# Shaping an antibody interface against an HTH cro/C1-type protein

The target, an HTH cro/C1-type domain-containing protein from Pseudomonadota: MDMRKLVGENFKRIRLSKGLTQEEFSALSGFSQQYISGLEGGRRNPTVVTLYELATALGISHLDLLRPTAGRGR

The starting antibody Fv: VH: QVQLVQSGAEVKKPGASVKVSCKASGYTFTLGYMHWVRQAPGQGLEWMGRILVSLADTKYAPRLQDRVTMTRDTSTSTVYMELSSLRSEDTAVYYCARVDYTRNGIYWGQGTTVTVSS VL: DVVMTQSPLSLPVTLGQPASISCKSSQSLQATDGINLVHWFQQRPGQSPRRLIYKASIRASGVPDRFSGSGSGTDFTLKISRVEAEDVGVYYCMQMIQLPFTFGQGTRLEIK

The site spans two stretches of the target. One runs from K18 to Q33 and mixes acidic E23 and E24 with nonpolar L20, A27 and L28. The other runs from helical Y52 into a loop at G59 and I60.

Antibody residues are marked HC (heavy chain) or LC (light chain) and numbered sequentially along each chain; unmarked residues belong to the target. All structures and binding effects here are computed, not measured. Each round is compared with the baseline, the best design so far.

## The two stretches of the site

Problem 1: HC Y101 lies against L20, E24 and L28, while LC T32 hydrogen-bonds to E23 through both backbone and side chain. Which way does predicted affinity move with HC Y101V and LC T32S?

Solution: Downward. The variant cannot be placed reliably, so its contacts are unknown. Valine may be too short to cover the two leucines.

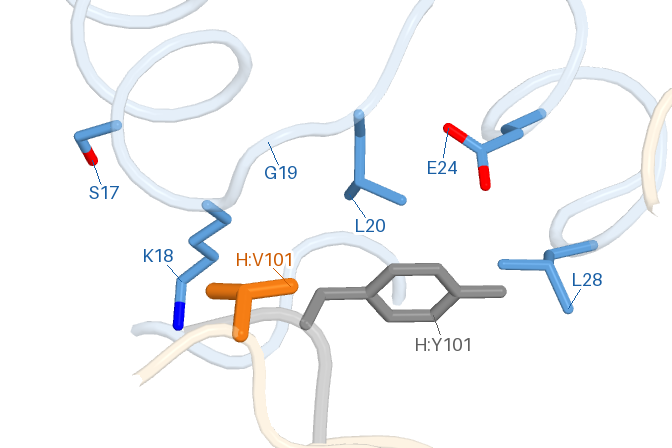
HC Y101V near L20, E24 and L28, with the old side chain gray, the new one orange and target residues blue. These views use one predicted model apiece and draw its polar contacts as dashes; the description keeps to bonds found in a majority of the models.

Problem 2: HC L52 rests on T56 and A57, HC L55 rests on Y52 and T56, and LC M96 grazes E24. Is predicted binding better, worse or the same with HC L52T, HC L55T and LC M96K?

Solution: Far worse, with no dependable model of the complex. Small, polar threonines probably surrender nonpolar contact with the helix, though the lysine may also contribute.

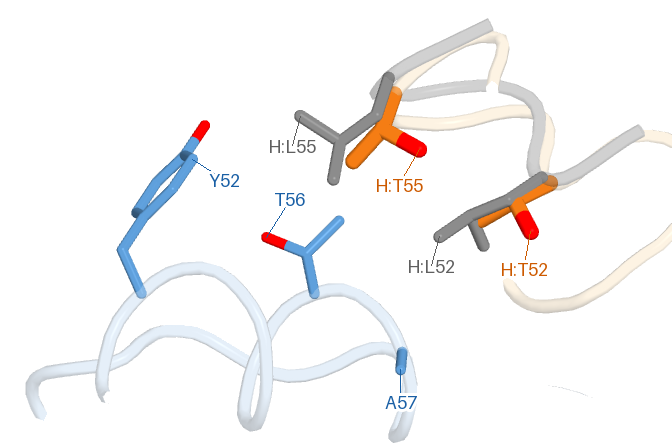
HC L52T and HC L55T, overlaid on the baseline pose beside Y52, T56 and A57.

Problem 3: LC K55 forms a salt bridge with E24 and a hydrogen bond to the G19 backbone; LC I97 skims E23 and A27. Do LC K55D and LC I97F leave predicted binding unchanged?

Solution: No, it falls sharply. The new arrangement is uncertain, but aspartate would face a like charge in E24 and could not donate the bond to G19.

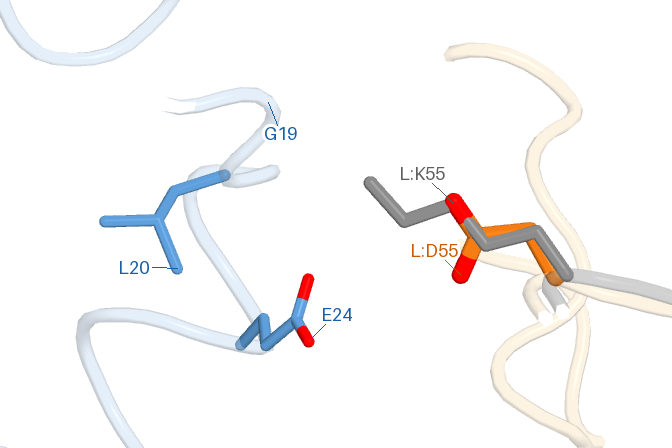
LC K55D, overlaid on the baseline pose beside G19, L20 and E24.

## Around T56, T21 and A27

Problem 4: HC S54 only brushes T56, and LC I35 sits against T21. In which direction do HC S54T and LC I35T move computed affinity?

Solution: Steeply upward, and both changes enter the baseline. HC T54 now packs against T56; LC T35 keeps its contact with T21, while LC D33 loses its own. The added methyl group may fill space beside T56, and a smaller, polar neighbour may suit T21, but the round cannot separate these effects.

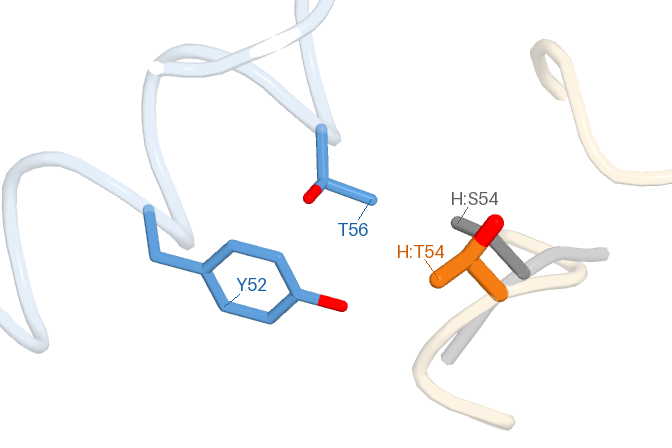
HC S54T beside Y52 and T56.

Problem 5: HC L55 now spans Y52, E53 and T56, and LC L99 leans on A27. Is the variant with HC L55H and LC L99Y predicted to bind better, worse or the same?

Solution: Much worse, although histidine hydrogen-bonds to T56 and tyrosine to the A27 backbone. The E53 contact disappears, as does the packing of HC Y33 on A57 and LC F101 on L28. The new bonds apparently fail to repay the disturbed fit.

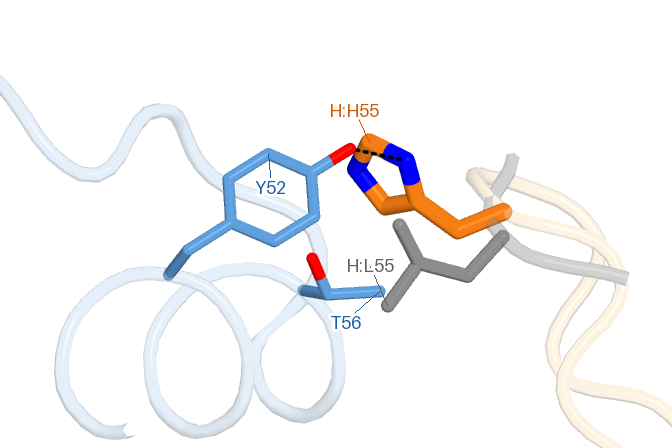
HC L55H near Y52 and T56, with the baseline antibody overlaid on the new pose.

Problem 6: HC Y33 contacts L28 and A57 and hydrogen-bonds to the A57 backbone; LC F101 covers A27 and L28. Is modelled binding unchanged by HC Y33F and LC F101L?

Solution: No, it goes down. HC F33 meets L28, S29 and A57 but has no hydroxyl for the bond. LC L101 loses steady contact, though LC M96 now reaches L28. Either loss could explain the decline.

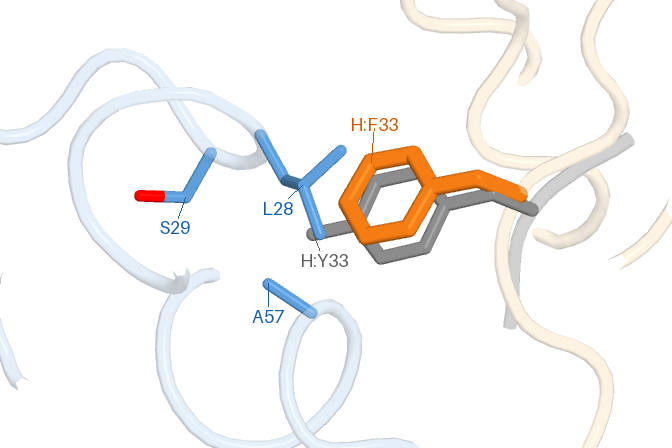
HC Y33F among L28, S29 and A57.

Problem 7: LC M96 lightly touches E24 and A27, and LC L99 presses on A27. Where does predicted affinity go with LC M96G and LC L99A?

Solution: Upward, and both changes are kept. LC G96 remains marginal to E24 and A27, and LC A99 only grazes A27. The contacts do not explain the gain; less crowding in this loop is one possibility.

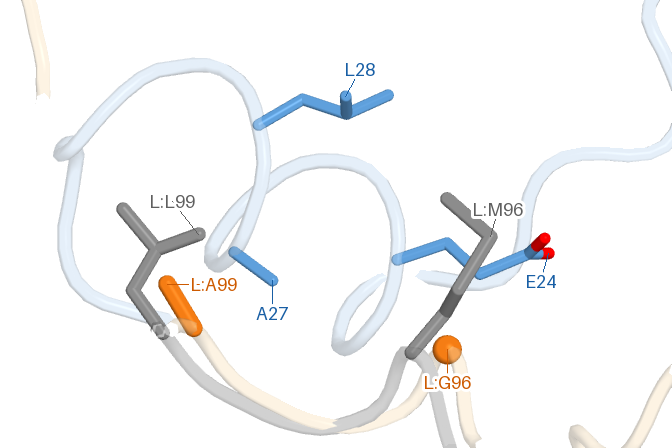
LC M96G and LC L99A near E24, A27 and L28.

## The leucine patch and its borders

Problem 8: HC D57 skims S29, while HC Y101 covers L20 and L28. With HC D57P and HC Y101V, is computed binding better, worse or the same?

Solution: Far worse. HC P57 makes no lasting contact, HC V101 reaches L58 but neither L20 nor L28, and LC F101 also leaves L28. Poorer coverage of these leucines is a plausible cause, and proline may strain its loop.

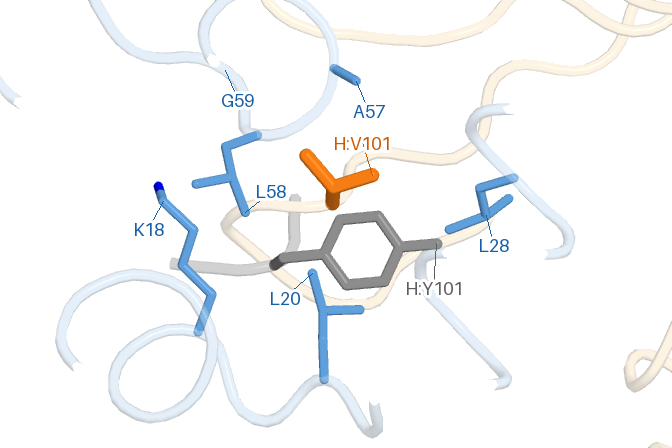
HC Y101V near L20, L28 and L58.

Problem 9: HC Y33 lies on L28 and A57 and bonds to the A57 backbone; HC R50 hydrogen-bonds to the L28 backbone. Do HC Y33A and HC R50T leave expected binding as it is?

Solution: No, it drops greatly, and no trustworthy pose emerges. Both replacements are probably too short to reach those backbone groups.

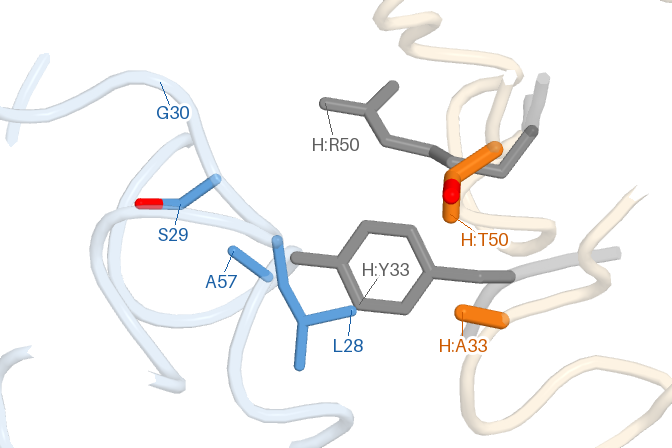
HC Y33A and HC R50T near L28, S29 and A57.

Problem 10: HC T54 contacts T56, HC Y101 contacts L20 and L28, and HC T102 hydrogen-bonds to K18. Which way does modelled affinity move with HC T54Q, HC Y101L and HC T102G?

Solution: Upward, and all three join the baseline. HC Q54 keeps T56 and adds a hydrogen bond to Y52, HC L101 bridges L20 and L58, and HC G102 merely brushes K18. The new bond and leucine's fit may together outweigh the lost contacts.

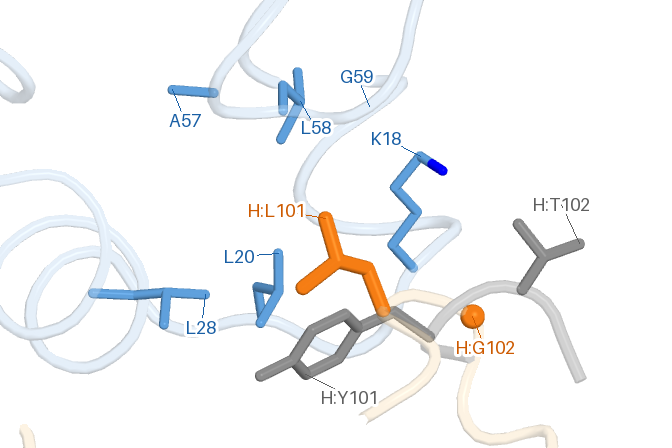
HC Y101L and HC T102G near K18, L20, L28 and L58.

Problem 11: HC L52 rests on T56 and A57, HC R103 grazes K18 and G19, and LC K55 bonds to G19 and E24. Is predicted binding better, worse or the same with HC L52V, HC R103K and LC K55R?

Solution: Much worse. LC R55 preserves both interactions and HC K103 still grazes K18, but HC V52 loses A57 and scarcely reaches T56. The shorter valine is the likeliest cause, though it is not tested alone.

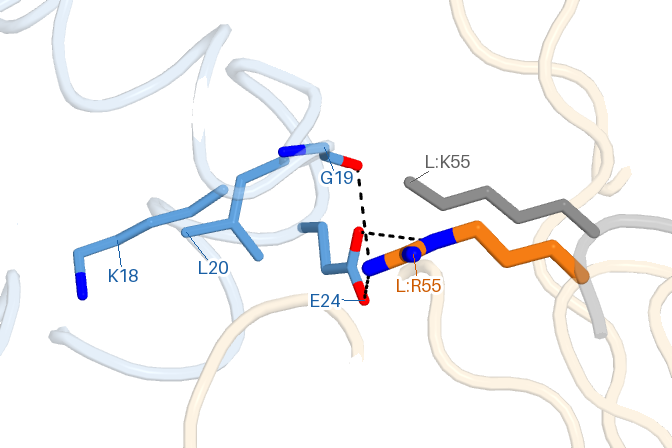
LC K55R beside G19 and E24.

Problem 12: HC Q54 bonds to Y52 and lies against T56, while HC L101 meets L20 and L58. Does computed binding hold steady with HC Q54G and HC L101F?

Solution: No, it declines. HC G54 loses the Y52 bond and most contact with T56. HC F101 touches K18, L20 and L28 but gives up L58, and LC I97 stops packing against E23. The larger ring seemingly cannot offset these losses.

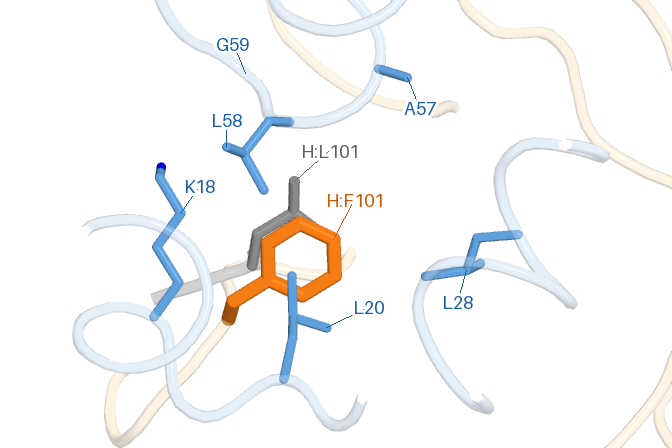
HC L101F among K18, L20, L28 and L58.

## The Y52 helix and the charges at K18 and E23

Problem 13: HC L55 lies across Y52, E53 and T56, and LC I97 against E23. In which direction does predicted affinity move with HC L55R and LC I97Q?

Solution: Sharply downward. HC R55 retains Y52 and E53 but trades packing on T56 for a hydrogen bond, while LC Q97 only skims E23 and A27. As in round 5, a polar bond may be a poor substitute for leucine's fit.

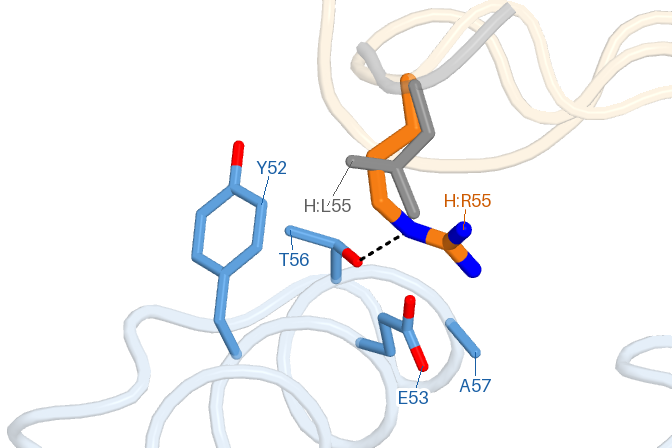
HC L55R beside Y52, E53 and T56.

Problem 14: HC Y33 covers L28 and A57 and bonds to the latter's backbone; HC D57 brushes S29, and HC G102 brushes K18. Are HC Y33F, HC D57N and HC G102N predicted to make binding better, worse or the same?

Solution: Worse. HC N102 gains a hydrogen bond to K18, HC N57 has no stable contact, and HC F33 keeps its packing without the backbone bond. Together with round 6, this suggests that the tyrosine hydroxyl matters.

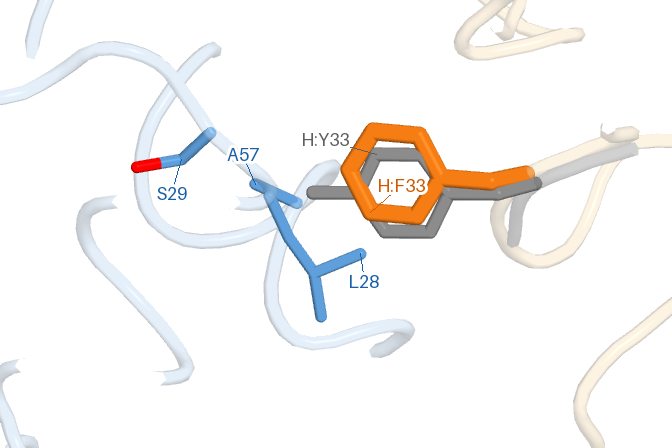
HC Y33F beside L28, S29 and A57.

Problem 15: HC R103 lightly touches K18 and G19, and LC T32 hydrogen-bonds to E23. Do HC R103G and LC T32S leave modelled binding unchanged?

Solution: Yes, roughly, so the baseline stays. LC S32 keeps the backbone and side-chain bonds to E23, probably because serine retains a hydroxyl. HC G103 loses contact and HC L101 slips off L20, at little apparent cost. This points toward valine as the trouble in round 1.

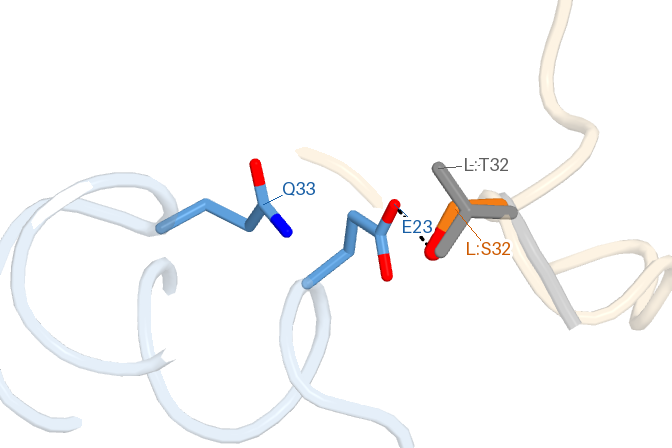
LC T32S near E23 and Q33.

Problem 16: HC L31 sits on G59, HC Q54 engages Y52 and T56, and HC G102 grazes K18. Where does expected affinity go with HC L31D, HC Q54E and HC G102D?

Solution: Far downward, leaving no reliable structure to inspect. Three new acidic groups may be costly to bury against a site that already carries E23, E24 and E53.

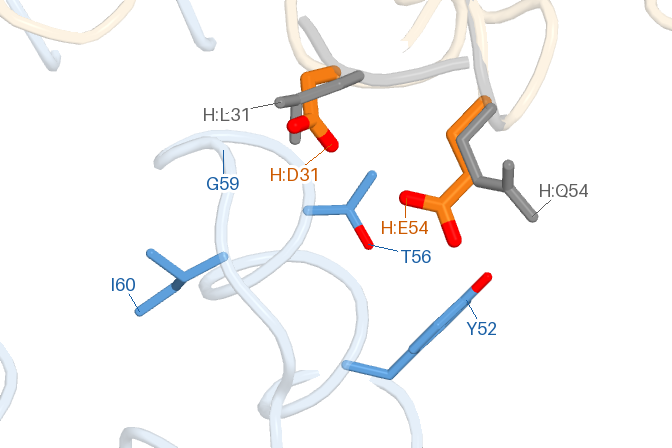
HC Q54E and HC L31D, overlaid on the baseline pose near Y52, T56 and G59.

## The whole interface

The best design, from round 10, is predicted to bind far better than the start: VH: QVQLVQSGAEVKKPGASVKVSCKASGYTFTLGYMHWVRQAPGQGLEWMGRILVQLADTKYAPRLQDRVTMTRDTSTSTVYMELSSLRSEDTAVYYCARVDLGRNGIYWGQGTTVTVSS VL: DVVMTQSPLSLPVTLGQPASISCKSSQSLQATDGTNLVHWFQQRPGQSPRRLIYKASIRASGVPDRFSGSGSGTDFTLKISRVEAEDVGVYYCMQGIQAPFTFGQGTRLEIK

It carries HC S54Q, HC Y101L, HC T102G, LC I35T, LC M96G and LC L99A.

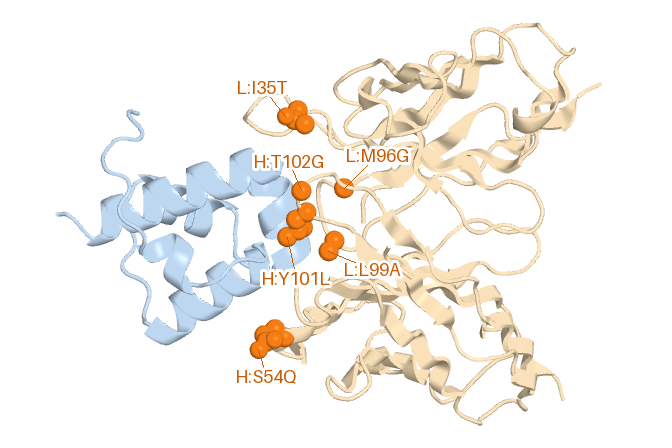
The final complex, with the target pale blue, the antibody pale orange and side chains that differ from the start as orange spheres.

Because changes come in groups, preferences at single positions are inferences. The predictions favor leucines at HC 52 and HC 55 along the helix bearing T56, and at HC 101 between L20 and L58. They also favor keeping HC L31 on G59 and LC F101 over A27 and L28.

Around this nonpolar contact, the favored polar partners are HC Y33 and HC R50 for the A57 and L28 backbones, HC Q54 for Y52, LC K55 for G19 and E24, and threonine or serine at LC 32 for E23. Small residues appear to suit LC 35, LC 96, LC 99 and HC 102.

The predictions argue against shorter or polar replacements for the helix-facing leucines, removal of the HC Y33 hydroxyl, and added negative charge. An extra hydrogen bond appears most useful when the surrounding packing survives.